Single-residue replacements in a nanobody directed at a DUF2190 family protein

The target is a DUF2190 family protein from an unclassified Bradyrhizobium.

Target sequence: MRSMLSKGRNLTVPAITTAVVGGQAVKYGSLFGIIEADTAVGDDAVLVRNGVFSDQPKDTAAAWTFGDVIYWDDTAKKFTKTATNNLRVGYAVAAALQADTMGTVVLGVDTV

Starting nanobody, numbered sequentially along the chain: EVQLVESGGGLVQAGGSLRLSCVASGIGANLDYMAWYRQPPGNERDWVATIILEKTLYADSVKGRFTVSRDNAKNTLYLQMNSLEPEDTATYYCWDILADIWGQGTLVTVSS

Computed backbone of the complex, before any changes:
Amino acid sequence: MRSMLSKGRNLTVPAITTAVVGGQAVKYGSLFGIIEADTAVGDDAVLVRNGVFSDQPKDTAAAWTFGDVIYWDDTAKKFTKTATNNLRVGYAVAAALQADTMGTVVLGVDTV
Amino acid sequence: EVQLVESGGGLVQAGGSLRLSCVASGIGANLDYMAWYRQPPGNERDWVATIILEKTLYADSVKGRFTVSRDNAKNTLYLQMNSLEPEDTATYYCWDILADIWGQGTLVTVSS
């Protein structure tokens, strides 16, 4: 594969302008993923596009059940079951109560 | 709308300490995604520190000297600045990353 630079599961975001922490969900333009490691302003961040991620911020609009479609609310910076105006990103892979503020998601399944 | 008001700036001798406060108010105000920036006289704003959920990250120039904390009951973000140097002279701003709102700033002057 003469033109392939990587498999694209992890993307480098060069010289970030806003510091991020490992495990943070971030949307860069239309790209979505989880930050691999704490990254200071001016450093290159690594965006992980797929995998299973625990302790992700969940809204309190609904309970999650295994297999629920999950979206990213880029305004609230939370995963949600609410589809309207949100980016479809993956699925719930553990139950969470309505009042729970954290959940577990699988990302990138539909694109793999 | 979210509003941020910084306070606690002033004149301090090199080696001294100051604690800055950033009080958040308004509908939707929270402290989950916050940062401190500073603008030295005649220069651009520089990143100082970020707090996202339970993680903190610091610029190399302040690491070990500055500490970010918050009191959610008071909706207040703090920047504890120790071992101050003349190079720390700047107007300090807090930034609500989710709301994309900046405070008005508080001036810190460190004399040699």

All structures and outcomes described here come from computation, and none has been measured experimentally.

Round 1. Tyr33Phe alters a binder CDR1 residue that rests against target Lys77. Under this replacement, predicted affinity for the target goes down, and the starting design remains the parent sequence. The variant cannot be placed reliably on the target. Since phenylalanine keeps the ring and lacks only the hydroxyl, that group probably matters, although no hydrogen bond to the target is identified for it.

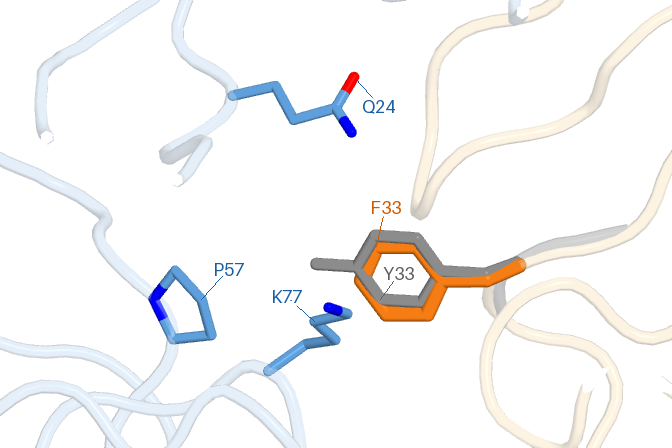
Tyr33Phe on the parent pose near target Gln24, Pro57 and Lys77, with the old side chain gray, the new one orange and target residues blue. Each close-up shows one of several predicted models, with close polar atoms joined by dashes; the discussion ignores those that don't recur across predictions.

Round 2. Ile52Gly removes a binder CDR2 side chain that contacts target Val21 and Gln24. The variant is predicted to be a weaker binder than the parent sequence and is set aside. No well-defined complex emerges. Glycine probably leaves the nonpolar Val21 partly uncovered and may also loosen the CDR2 backbone.

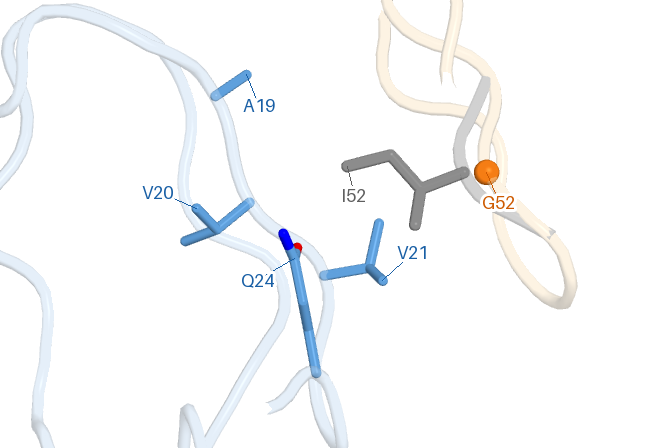
Ile52Gly on the parent pose, with target Ala19, Val20, Val21 and Gln24.

Round 3. Leu98Thr changes a binder CDR3 residue lying against target Lys77. The predicted binding outlook is strongly positive, and the variant becomes the parent sequence. Thr98 keeps the Lys77 contact, while binder Tyr33 now also reaches target Gln24. Threonine may fit beside the lysine more easily than the forked end of leucine does, letting the neighboring loop settle against the target.

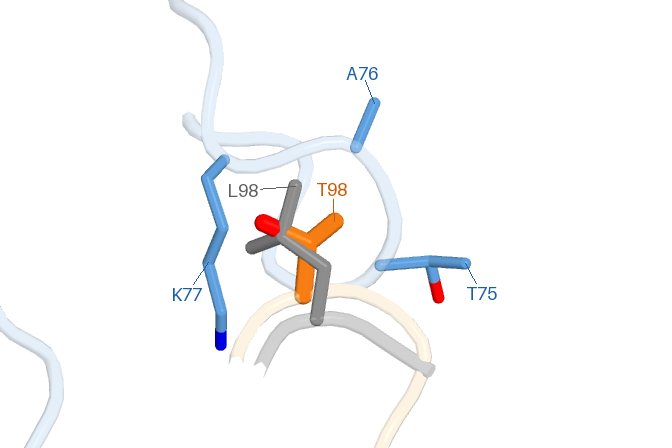
Leu98Thr with target Thr75, Ala76 and Lys77.

Round 4. Leu53Arg places a positive charge at a binder CDR2 position that has no persistent target contact. Of the parent sequence and the variant, the better predicted binder is the parent, by a wide margin. The variant has no dependable binding geometry. Direct contacts do not explain the loss, though a long, charged side chain could disturb the loop that presents binder Ile52 and Lys55.

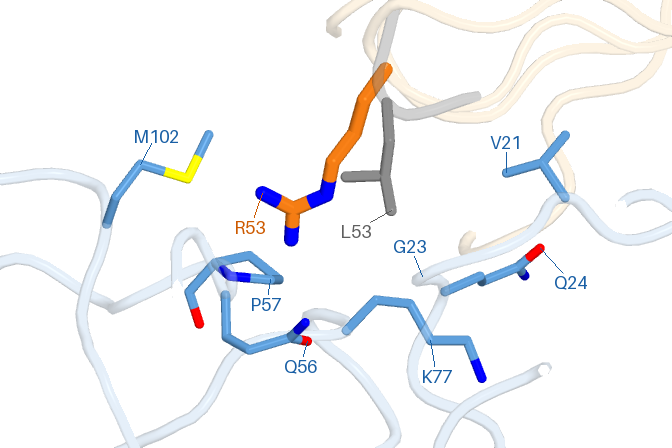
Leu53Arg on the parent pose, with target residues including Val21, Gln24, Pro57 and Lys77.

Round 5. Thr98Trp puts a large aromatic group where the binder's threonine meets target Lys77. Taken on its own, it appears to disfavor modelled binding strongly, so Thr98 stays. The arrangement of the complex becomes uncertain. The rigid indole is probably too bulky for the space beside the lysine.

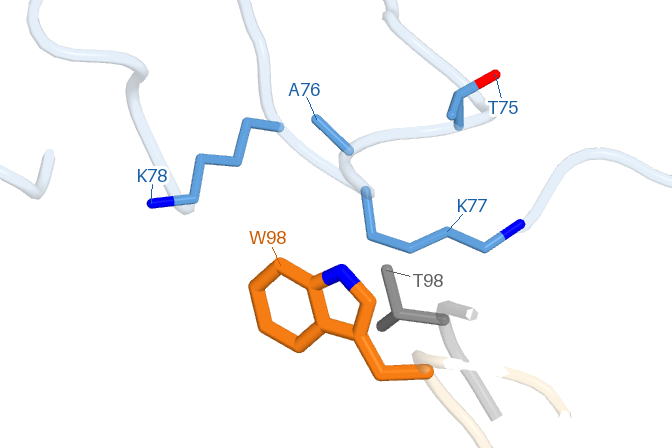
Thr98Trp with target Thr75, Ala76, Lys77 and Lys78.

Round 6. Leu57Gly removes a binder CDR2 side chain that lies across target Asp38 and Thr39. Under this replacement, computed affinity falls sharply, and Leu57 is retained. No reliable docking is found for the variant. The leucine likely supplies close packing against this target loop, which glycine cannot provide, and added backbone flexibility may compound the loss.

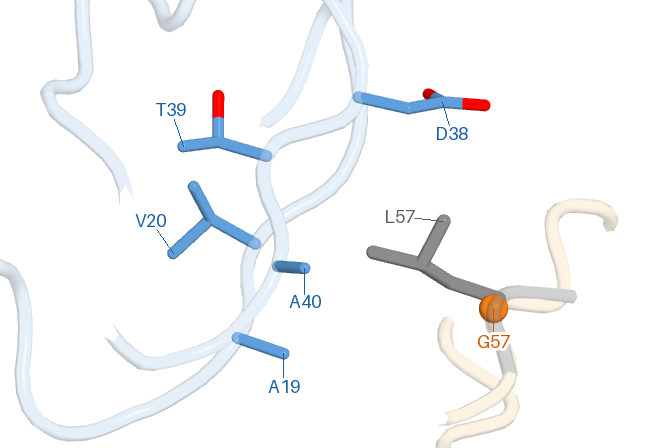
Leu57Gly on the parent pose, with target Ala19, Val20, Asp38, Thr39 and Ala40.

Round 7. Asn30Ser shortens a binder CDR1 residue with no lasting contact to the target. The variant is about the same as the parent sequence in predicted binding and is not carried forward. Ser30 likewise makes no stable contact, so the exchange of small polar residues probably leaves the interface undisturbed.

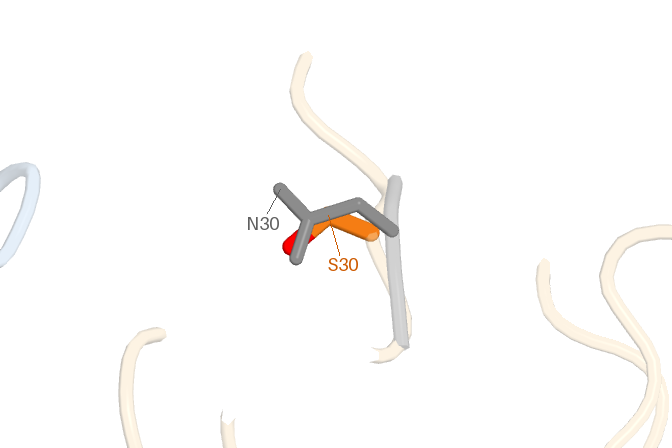
Asn30Ser, with no target residue near enough to be drawn.

Round 8. Tyr33Trp enlarges the binder ring that now touches both Gln24 and Lys77 of the target. The predicted binding outlook is strongly negative, and the parent sequence is kept. The variant's position on the target is unresolved. Aromatic character alone seems insufficient here, as tryptophan changes the ring's shape and lacks the hydroxyl.

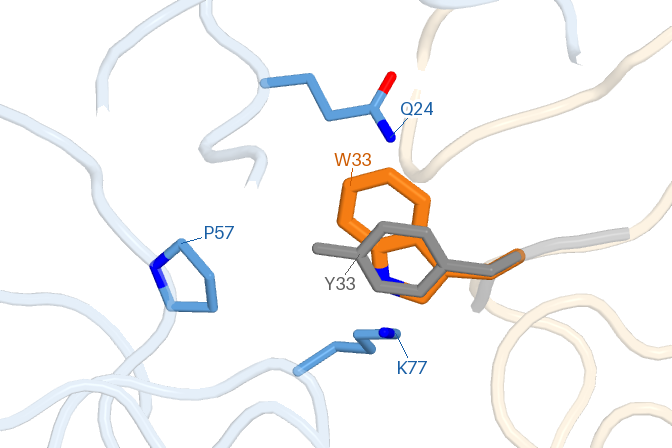
Tyr33Trp on the parent pose, with target Gln24, Pro57 and Lys77.

Round 9. Lys55Asn replaces a binder CDR2 lysine that lies along target Val21, hydrogen-bonds to the backbone of target Gly22 and forms a salt bridge with target Asp38. Between parent sequence and variant, the parent is expected to bind far better. No trustworthy complex is obtained with Asn55. Asparagine can donate hydrogen bonds, but it is uncharged and probably too short to reach the same partners.

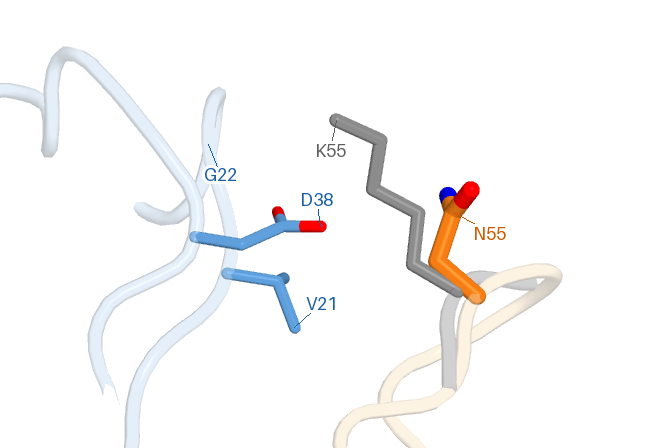
Lys55Asn on the parent pose, with target Val21, Gly22 and Asp38.

Round 10. Tyr33Phe recurs, this time in the binder carrying Thr98, where the tyrosine contacts target Gln24 as well as Lys77. By itself, the replacement appears to impair predicted binding severely, and Tyr33 stays. The bound arrangement is again uncertain. A loss in both backgrounds strengthens the inference that the hydroxyl suits these polar neighbors.

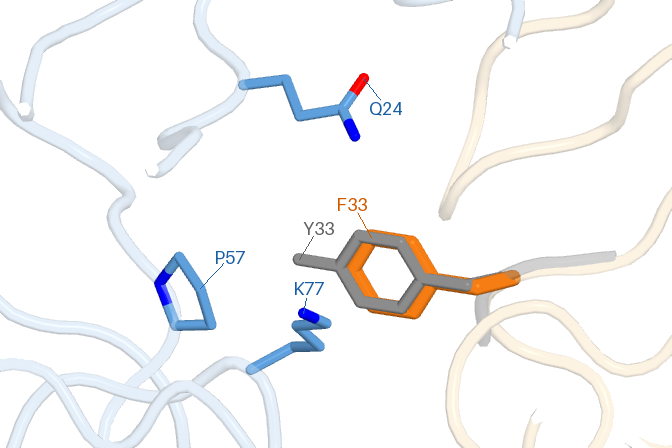
Tyr33Phe with target Gln24, Pro57 and Lys77.

Round 11. Lys55Ala truncates the binder lysine that engages target Val21, Gly22 and Asp38. Under this replacement, modelled affinity drops steeply, leaving the parent sequence in place. The variant adopts no convincing orientation on the target. Together with the asparagine result, this suggests a need for lysine's reach and positive charge, although neither replacement separates the two properties.

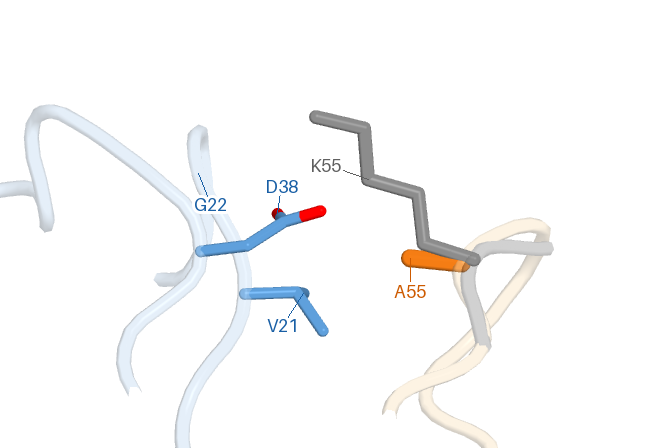
Lys55Ala on the parent pose, with target Val21, Gly22 and Asp38.

Round 12. Tyr33His introduces a smaller polar ring where the binder's tyrosine meets target Gln24 and Lys77. This variant is computed to be a weaker binder than the parent sequence and is dropped. His33 keeps no consistent contact with the target. Polarity apparently does not suffice when the side chain falls short of tyrosine's length.

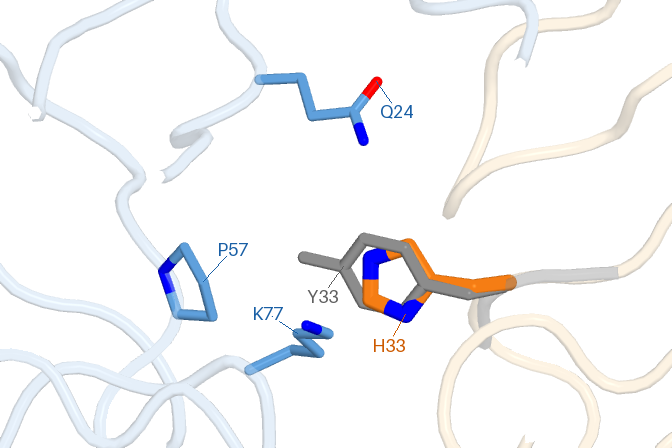
Tyr33His with target Gln24, Pro57 and Lys77.

Round 13. Ile97Glu puts an acidic side chain at a binder CDR3 position with no sustained target contact. The modelled outlook for binding is positive, and the variant, which also carries Thr98, becomes the parent sequence. Glu97 only grazes target Thr18, which hardly explains the gain. One possibility is that a charged group suits the edge of the interface better than a hydrophobic one.

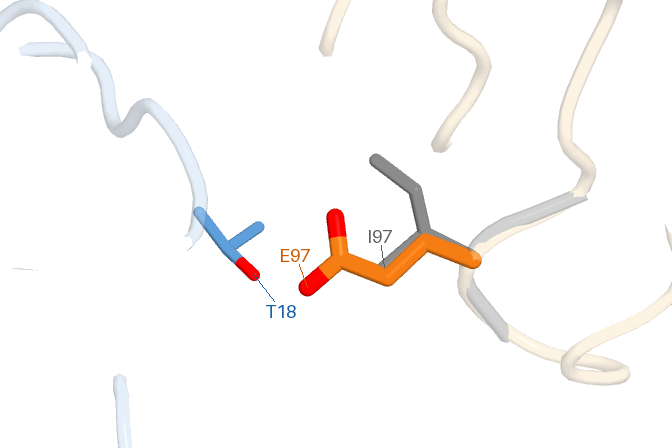
Ile97Glu with target Thr18.

Round 14. Thr98Met lengthens a binder residue that, in the current parent sequence, contacts target Ala76 and Lys77. Of the two designs, neither is clearly the better predicted binder, and Thr98 is kept. Met98 touches the same two residues. Small size and a hydroxyl therefore seem dispensable here, perhaps because a flexible, unbranched chain can adapt to the available space.

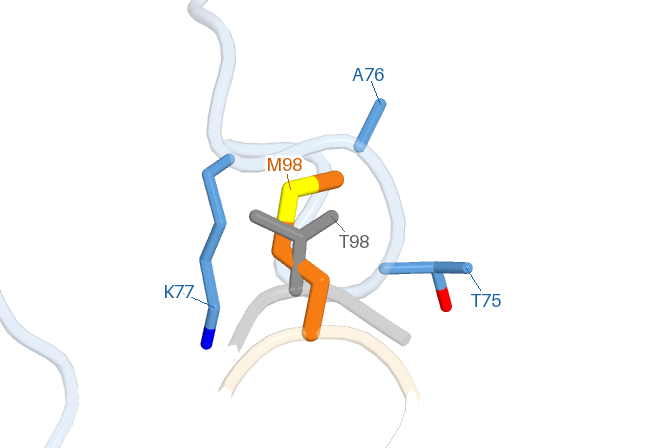
Thr98Met with target Thr75, Ala76 and Lys77.

Round 15. Ile52Thr substitutes a smaller, more polar residue for the binder isoleucine that sits against target Val21 and Gln24. Considered alone, it appears highly unfavorable for computed binding and is not adopted. The variant cannot be docked with confidence. Threonine preserves the beta branch, so this result and the glycine one point to a need for hydrophobic bulk beside Val21.

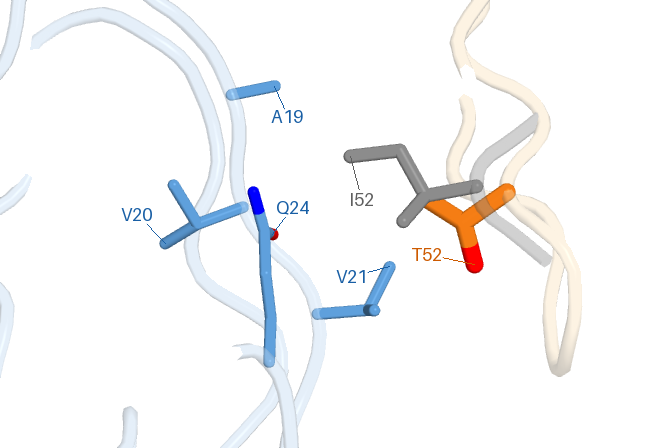
Ile52Thr on the parent pose, with target Ala19, Val20, Val21 and Gln24.

Round 16. Thr98Asn places an amide where the binder's threonine meets target Ala76 and Lys77. Under this replacement, expected affinity goes down, and the parent sequence stands. Asn98 merely brushes Lys77 and loses Ala76, and a contact gained between binder Thr50 and target Ala19 does not compensate. The amide probably offers less nonpolar surface than threonine or methionine to the alanine and the lysine's hydrocarbon stem.

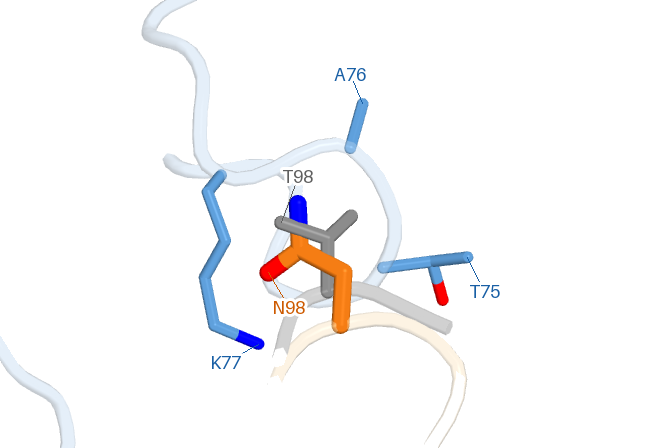
Thr98Asn with target Thr75, Ala76 and Lys77.

The best design overall is Leu98Thr + Ile97Glu. It is predicted to bind far better than the starting nanobody, and its interface is modelled with moderate confidence.

Final sequence: EVQLVESGGGLVQAGGSLRLSCVASGIGANLDYMAWYRQPPGNERDWVATIILEKTLYADSVKGRFTVSRDNAKNTLYLQMNSLEPEDTATYYCWDETADIWGQGTLVTVSS

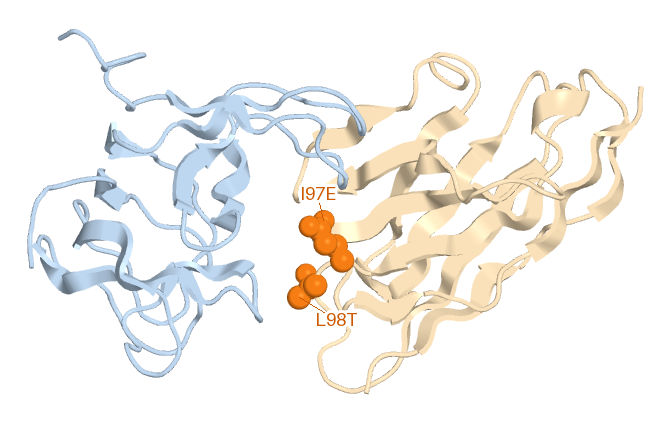
The whole final complex, with the target pale blue, the binder pale orange and the side chains from Leu98Thr + Ile97Glu as orange spheres.

Against this target, the predictions favor a binder whose CDR2 combines nonpolar packing with a well-placed charge. Binder position 52 calls for a hydrophobic side chain such as isoleucine against target Val21 and Gln24, position 55 for a lysine reaching target Val21, Gly22 and Asp38, and position 57 for a side chain such as leucine over target Asp38 and Thr39. In CDR1, tyrosine is preferred at position 33, against target Gln24 and Lys77, over every other ring tried. In CDR3, threonine or methionine suits position 98 beside target Ala76 and Lys77, and glutamate is favored over isoleucine at the peripheral position 97. Binder Trp47 also covers target Ala19, Ala40 and Val41, and binder Trp95 meets target Thr18, but their importance is untested.

The predictions argue against shrinking binder positions 52 or 57, exchanging Lys55 for a short neutral residue, and placing leucine, tryptophan or asparagine at position 98. They also disfavor arginine at binder position 53, even though the leucine there has no regular contact with the target.